User: The target is the molybdopterin synthase sulfur carrier subunit from Chloroflexota.

Target sequence: MGGIRVLDITVLYFAAYREQSGKTTEKFSLTEASILSDLIDTVLKSHPQIKCSKDRMVAAVNEEYQLHNYPLKNGDMVALIPPVSGGQINQE

Starting nanobody, numbered sequentially: EVQLAESGGGLVEPGGSLRLSCAASGRSISRAIMGWGRQAPGKQRELVATILINGITDYVDSVKGRFTISRDNAKNTVYLQMNSLKPEDTAVYYCNAEYVGRGGTIYDSWGQGTQVTVSS

Co-folded model of the target and the binder:
């Protein structure tokens, strides 16, 4: 019973998220029909040291910031990027 | 790529209110993190309010409960409602946009600023 399709997703960690995850990139396999929210859940579970609540995590897919209901497709590259502005207000 | 034009600044007495507007052009703000920063004389610019693409807001402690950031993506405009103003709020206020641009580069754009003066 092979043949269950998965999405192969590459996460790119930037700035503080690179430090907190200990990685520059990481590959994840998600079930078909996964959305960005599902990936973010998986990332935060894998890296509890990342200091960002799920609702506030900013991610770029296909060179755009995307809402968390964005449907992923196989081969997507997801950049997790802390805001570059001085002082991150949304983290206390 | 994006141009930001602030308005609504002025002179106000302590306890008063002002509403700042930031009109964006050249690019839609619907996929941008928007914010307001301020720079008092002799100090570095500091972000005081941000609003994410999903509408979640955040504020520095010194303005919480007094300032409210909002966005109207249909008008390509961001607002800062400032209530209960104090002399220490005196600064030039700048609109900020952070977005992904060409080639995946993160852009951090600022407007020209609008002066807010709170003086008794």
């Amino acid at each position: 019973m092979g043949g269950i399709r998965v999405l192969d997703i590459t996460v790119l960690y930037f700035a503080a998220y690179r430090e907190q995850s200990g990685k520059t990139t990481e590959k994840f396999s998600l079930t078909e029909a996964s959305i960005l929210s599902d990936l973010i859940d998986t990332v935060l579970k894998s890296h509890p040291q990342i200091k960002c609540s799920k609702d506030r995590m900013v991610a770029a897919v296909n060179e755009e910031y995307q809402l968390h209901n964005y449907p992923l497709k196989n081969g997507d590259m997801v950049a997790l990027i802390p805001p570059v502005s001085g002082g991150q207000i949304n983290q206390e | 790529e994006v141009q930001l034009a602030e308005s609504g600044g002025g002179l106000v007495e302590p306890g008063g209110s002002l509403r700042l507007s930031c009109a964006a052009s050249g690019r839609s703000i619907s996929r941008a993190i928007m914010g307001w920063g301020r720079q008092a004389p002799g100090k570095q610019r500091e972000l005081v309010a941000t609003i994410l693409i999903n509408g979640i807001t955040d504020y520095v402690d010194s303005v919480k409960g007094r300032f409210t950031i909002s966005r109207d993506n249909a008008k390509n405009t961001v607002y800062l409602q400032m209530n209960s103003l104090k002399p220490e709020d005196t600064a030039v206020y700048y609109c900020n946009a952070e977005y992904v641009g060409r080639g995946g580069t993160i852009y951090d754009s600022w407007g020209q600023g609008t002066q807010v003066t709170v003086s008794s």

All structures and effects on binding here are predicted, not measured.

The first variant has R to K at position 31 in CDR1 and E to P at position 98 in CDR3. R31 rests against target E64, while E98 hydrogen-bonds to target Y65 and touches V84. Is predicted binding lost?

Model: Yes, it declines sharply, and no reliable complex emerges. Proline cannot make glutamate's hydrogen bond and restricts the backbone, though either mutation could be responsible. The starting design remains the reference.

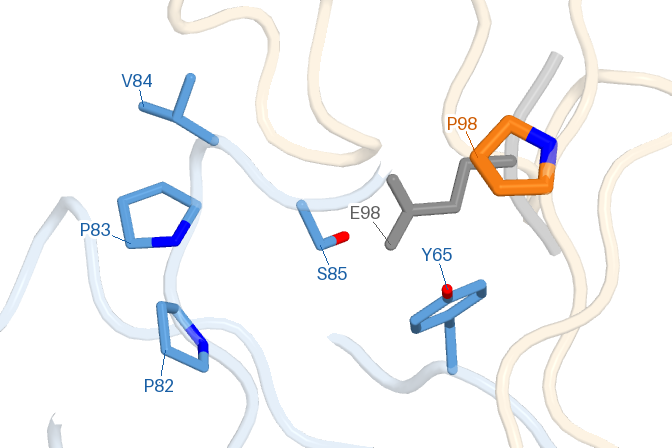
E to P at position 98 near target Y65 and V84, with the old side chain gray, the new one orange and target residues blue. These views use one predicted model apiece and draw its polar contacts as dashes; the discussion ignores those that don't recur across predictions.

User: Assume I to L at positions 53 and 56 in CDR2. I53 contacts target Y65, Q66 and L67, and I56 contacts target D55 and R56. Is binding predicted to drop?

Model: No, it's predicted to rise, and this becomes the reference. L53 meets target Y65 and Q66, and L56 keeps the same partners. Leucine's different branching may fit better, but the contacts don't explain the gain.

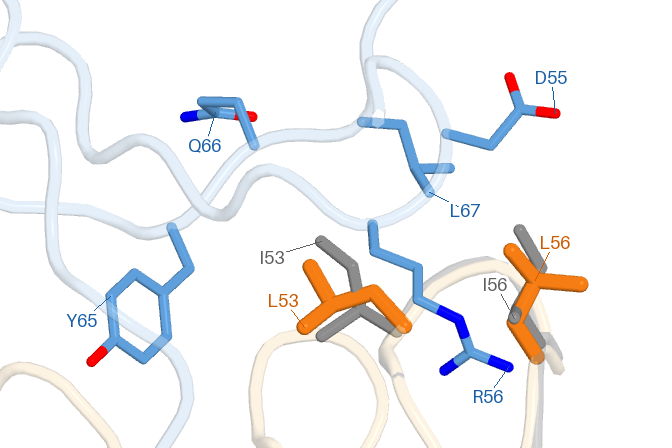
I to L at positions 53 and 56, with target D55, R56 and Y65 to L67.

User: Characterise T to S at position 57 with D to Y at position 58, in CDR2. T57's backbone hydrogen-bonds to target R56, and D58 leans on target I89.

Model: Very unfavourable: predicted binding suffers, with no dependable pose. Losing a negative charge near target R56, or threonine's support for the strand, might matter.

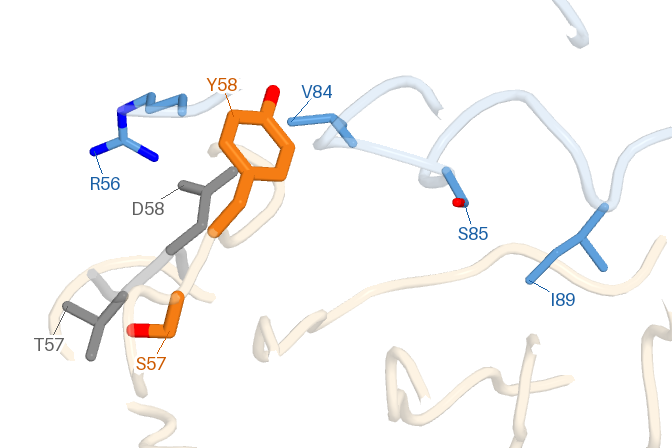
T to S at position 57 and D to Y at position 58, near target R56 and I89.

User: Would L to H at position 53 with Y to R at position 59 be a step backward? In CDR2, L53 contacts target Y65 and Q66, and Y59 grazes target I89.

Model: Yes, predicted binding worsens greatly. H53 touches target V58 and Y65 and hydrogen-bonds to Q66's backbone, while R59 skims target I89 and N90. Burying polar histidine may cost more than that bond repays, but neither mutation is isolated.

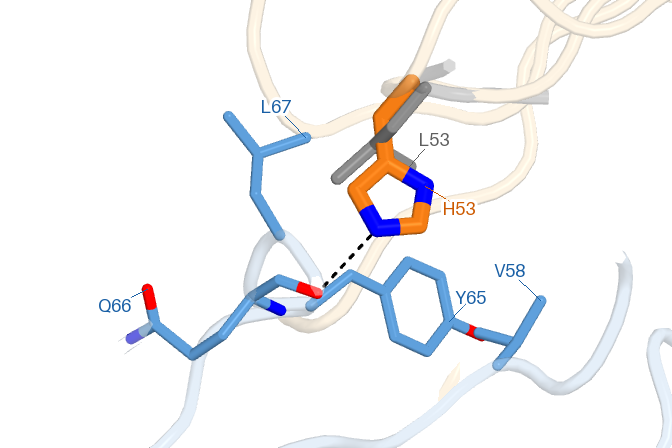
L to H at position 53, with target V58, Y65, Q66 and L67.

User: After T to L at position 57 alone, where the backbone bonds to target R56, does predicted binding go down?

Model: Yes, a long way. L57 only brushes target R56, and the bond is gone. Threonine's branched side chain probably helps hold the backbone in place.

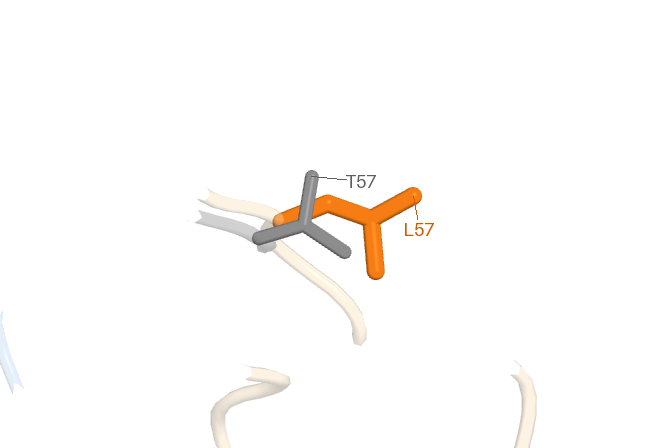
T to L at position 57, with no target residue close enough to draw.

User: Should I worry about I to E at position 33 with N to D at position 54? I33 in CDR1 lies against target V58 and Y65, and N54 in CDR2 hydrogen-bonds to target D55's backbone.

Model: Yes, binding is predicted to worsen severely, leaving no credible pose. Either charge could be responsible: E33 would face a hydrophobic patch, and D54 another aspartate.

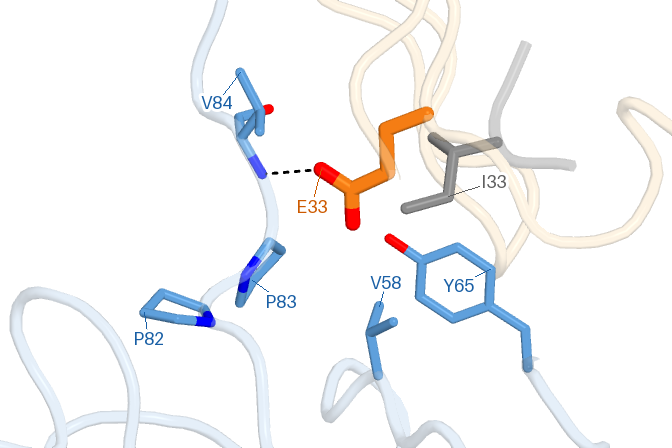
I to E at position 33, near target V58, Y65 and V84.

User: Is predicted binding lost with T to N at position 50 and E to M at position 98? T50 in CDR2 has no stable target partner, and E98 bonds to target Y65.

Model: Yes, it declines steeply. N50 grazes target P83 and I89, and M98 grazes target Y65 and S85. The missing hydrogen bond is a plausible cause, though N50 may contribute.

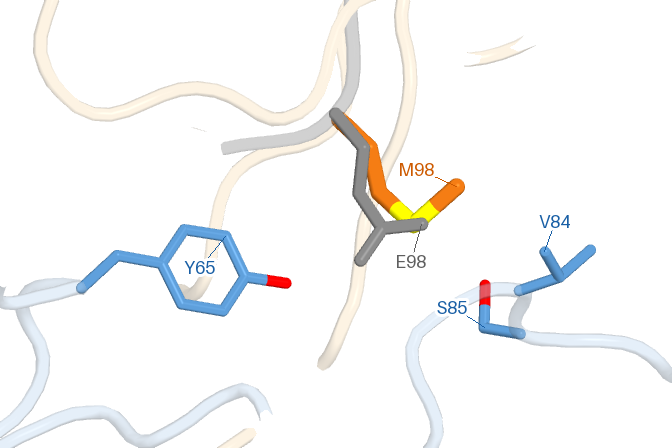
E to M at position 98, with target Y65, V84 and S85.

User: Assume L to V at position 52, where the CDR2 leucine presses against target R56. Is binding predicted to drop?

Model: Yes, heavily. V52 makes no lasting contact, and binder N54 loses its bond to target D55. Valine seems too short to reach the arginine and steady the loop.

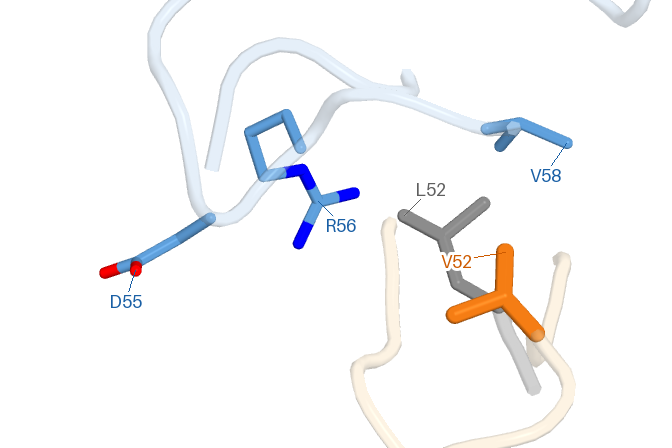
L to V at position 52, near target D55, R56 and V58.

User: Characterise V to F at position 100 in CDR3. The valine touches target E63, E64 and Y65.

Model: Favourable: predicted binding improves, giving a new reference. F100 reaches target F14, A60, A79 and I81 while keeping E63 and Y65. The pose shifts, bringing binder framework residues R45 and W110 against target I89. The ring likely fills a hydrophobic hollow beyond valine's reach.

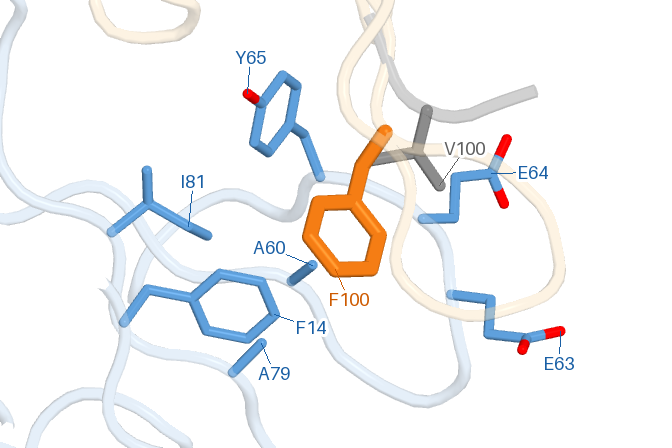
V to F at position 100, with target F14, A60, Y65, A79 and I81.

User: Would E to R at position 98, replacing the glutamate bonded to target Y65, be a step backward?

Model: Yes, predicted binding worsens. R98 lies against target V84 and loses the bond. This mutation stands alone, suggesting that the tyrosine's hydroxyl favors an acceptor here.

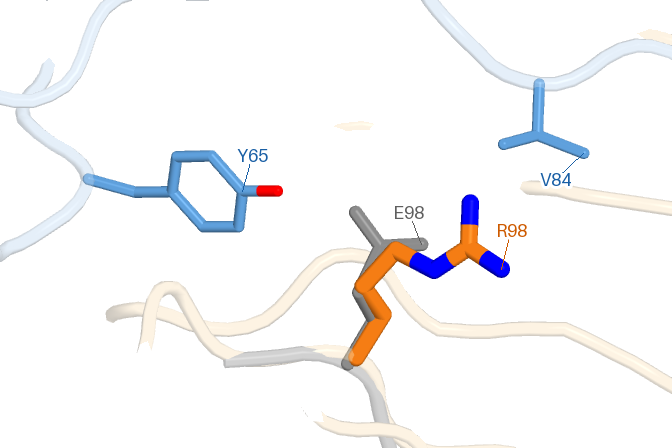
E to R at position 98, with target Y65 and V84.

User: After F to I at position 100 and R to N at position 102, does predicted binding go down? In CDR3, F100 occupies the hollow, and R102 brushes target E63.

Model: Yes, far down. I100 touches only target E63, E64 and Y65, and N102 has no steady partner. The emptied hollow probably matters, although losing a positive charge near E63 could too.

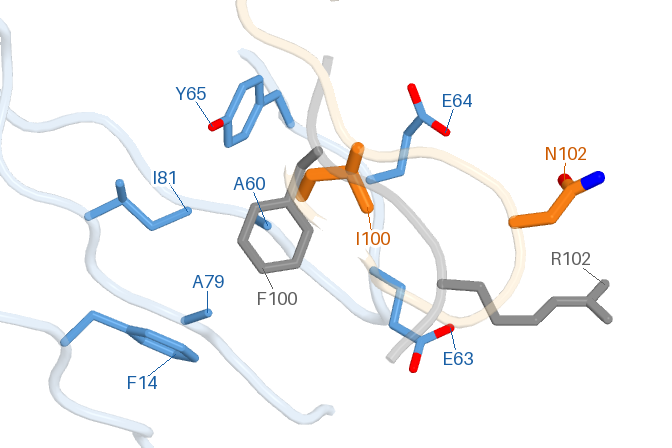
F to I at position 100 and R to N at position 102, with target F14, E63, Y65 and I81.

User: Could F to T at position 100 alone, replacing the ring in that hollow, wreck binding?

Model: Yes, it's predicted to worsen greatly. T100 hydrogen-bonds to target E63's backbone and touches Y65, but the pose shifts, and binder R45 and W110 leave target I89. A polar bond apparently cannot replace the ring's packing.

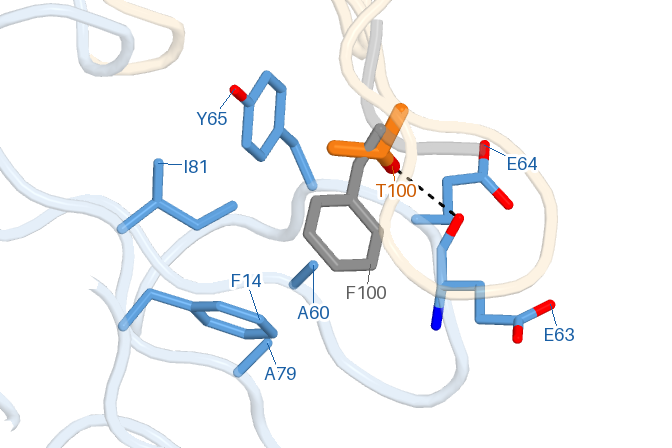
F to T at position 100, with target F14, E63, Y65 and I81.

User: Is predicted binding lost with L to E at position 53 and E to F at position 98? L53 contacts target Y65, Q66 and L67, and E98 bonds to Y65.

Model: Yes, it declines drastically, with no trustworthy pose. One mutation puts charge on a largely nonpolar surface and the other removes an acceptor, so either could hurt.

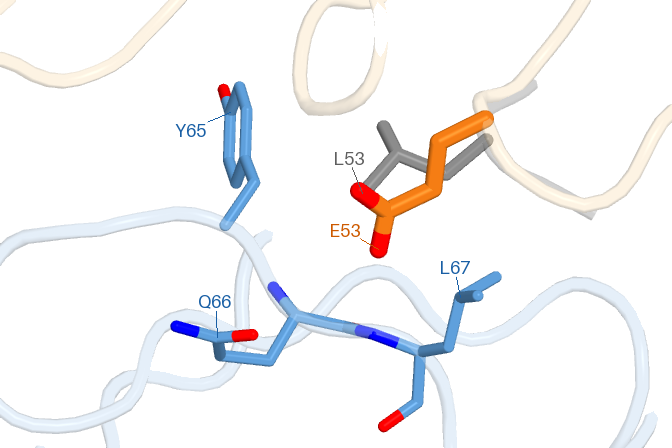
L to E at position 53, laid onto the earlier design's pose, with target Y65, Q66 and L67.

User: Assume G to N at position 104, where the CDR3 glycine skims target F14 and E63. Is binding predicted to drop?

Model: No, it's predicted to rise, making this the reference. N104 lightly touches those residues and target L12, while binder F100 adds target E64. Such light contacts explain little, though asparagine might steady the loop.

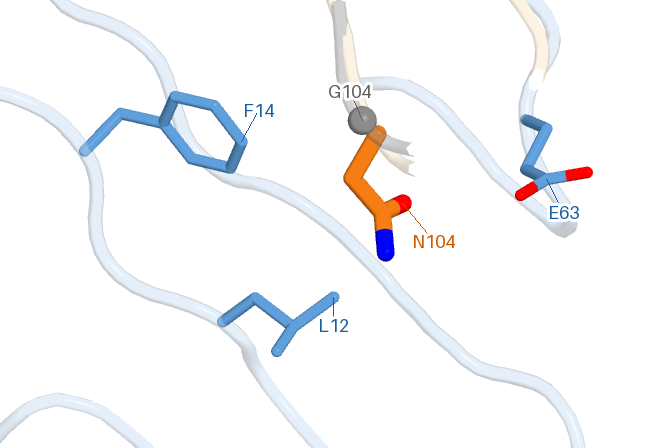
G to N at position 104, with target L12, F14 and E63.

User: Characterise F to Y at position 100. The phenylalanine contacts target F14, A60, E63 to Y65, A79 and I81.

Model: Neutral: predicted binding is about the same, and the reference keeps F100. Y100 has identical partners, suggesting that the ring does the work and the hydroxyl is tolerated.

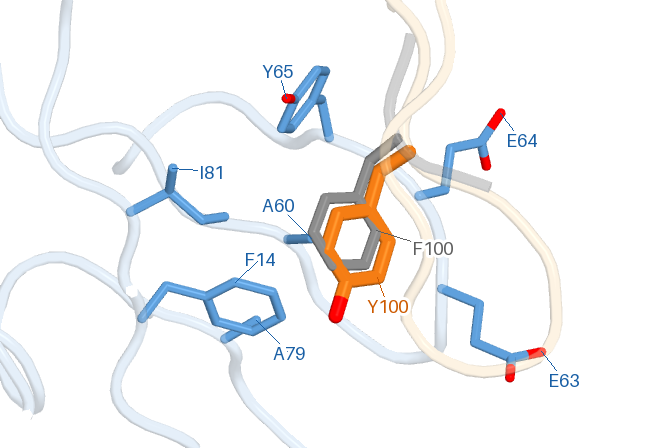
F to Y at position 100, with target F14, A60, Y65, A79 and I81.

User: Would D to T at position 108 be a step backward? This CDR3 aspartate grazes target Q91.

Model: No, the prediction is more like standing still, so D108 stays. T108 has no consistent contact, and binder I106 leaves target I81. Position 108 appears peripheral.

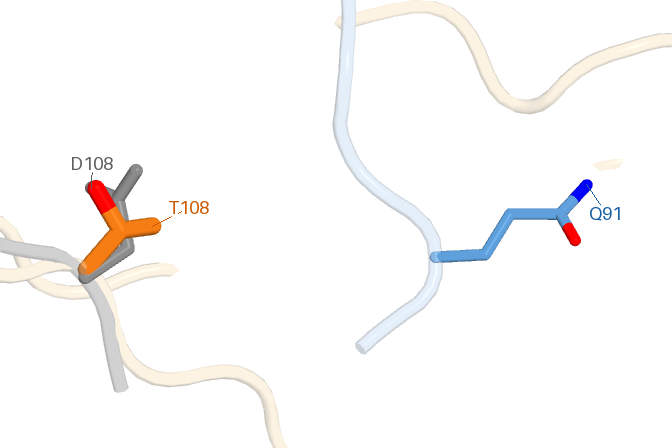
D to T at position 108, near target Q91.

User: After G to P at position 101, where the CDR3 glycine brushes target E63, does predicted binding go down?

Model: Yes, it goes down. P101 skims target Y65, binder F100 loses target F14 and E64, and binder G103's backbone no longer bonds to target E63. Rigid proline probably distorts the loop that seats the ring.

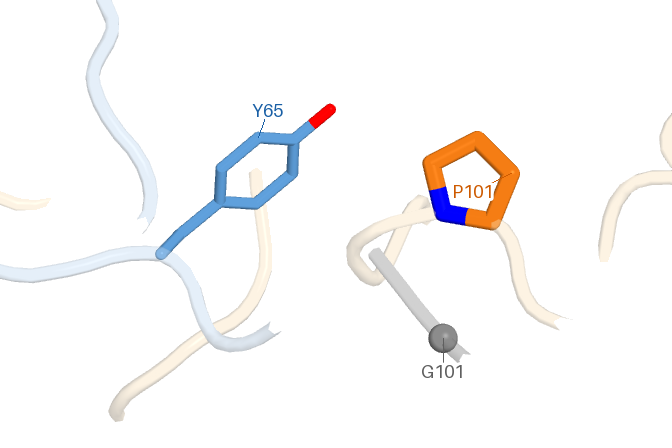
G to P at position 101 near target Y65, with the old binder laid onto the new pose.

User: Should I worry about L to I at position 56 with F to H at position 100? L56 contacts target D55 and R56, and F100 fills the hollow.

Model: Yes, binding is predicted to worsen. I56 keeps the same partners, but H100 misses target F14 and A79, and binder L47 and W110 leave target I89. The smaller, more polar ring may fit poorly, though I56 could share the blame.

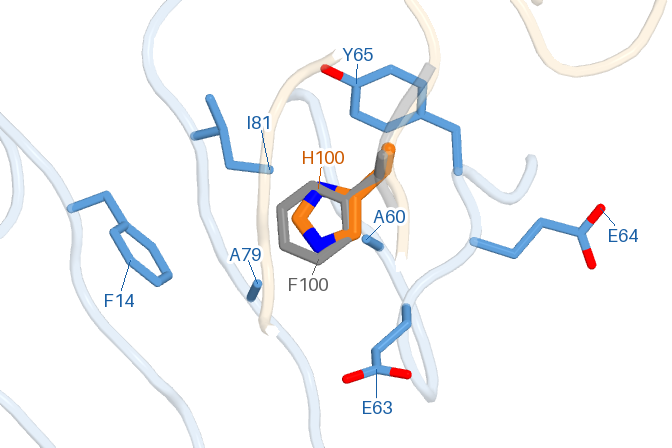
F to H at position 100, with target F14, A60, Y65, A79 and I81.

User: Which design is best overall, and what does this target want?

Model: The best carries I to L at positions 53 and 56, V to F at position 100 and G to N at position 104. It is predicted to bind far better than the start, with a confidently modelled interface.

Final sequence: EVQLAESGGGLVEPGGSLRLSCAASGRSISRAIMGWGRQAPGKQRELVATILLNGLTDYVDSVKGRFTISRDNAKNTVYLQMNSLKPEDTAVYYCNAEYFGRGNTIYDSWGQGTQVTVSS

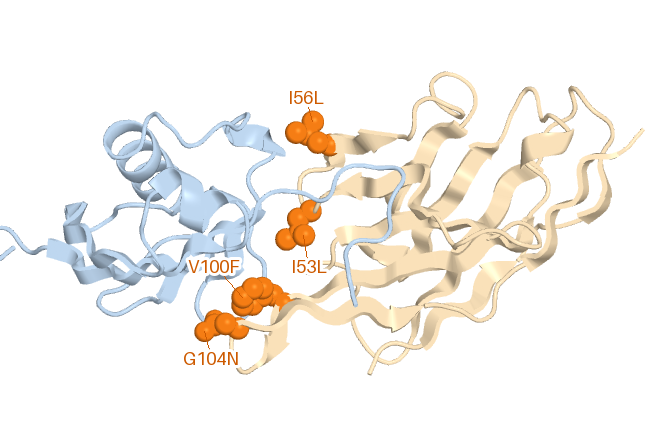
The final complex, with the target pale blue, the binder pale orange and the changed side chains as orange spheres.

The predictions favor phenylalanine or tyrosine at binder position 100, filling the hollow around target F14, A60, A79 and I81, supported by G101 and N104. Around target Y65, they favor E98 as an acceptor and, less certainly, hydrophobic I33 and L53. Along target D55 and R56, they favor leucine's reach at 52 and threonine at 57, with N54 and L56 completing that edge.

They argue against small side chains at 52 or 100, leucine at 57, proline at 101 and replacing E98. Paired mutations also caution against new acidic residues at 33, 53 or 54.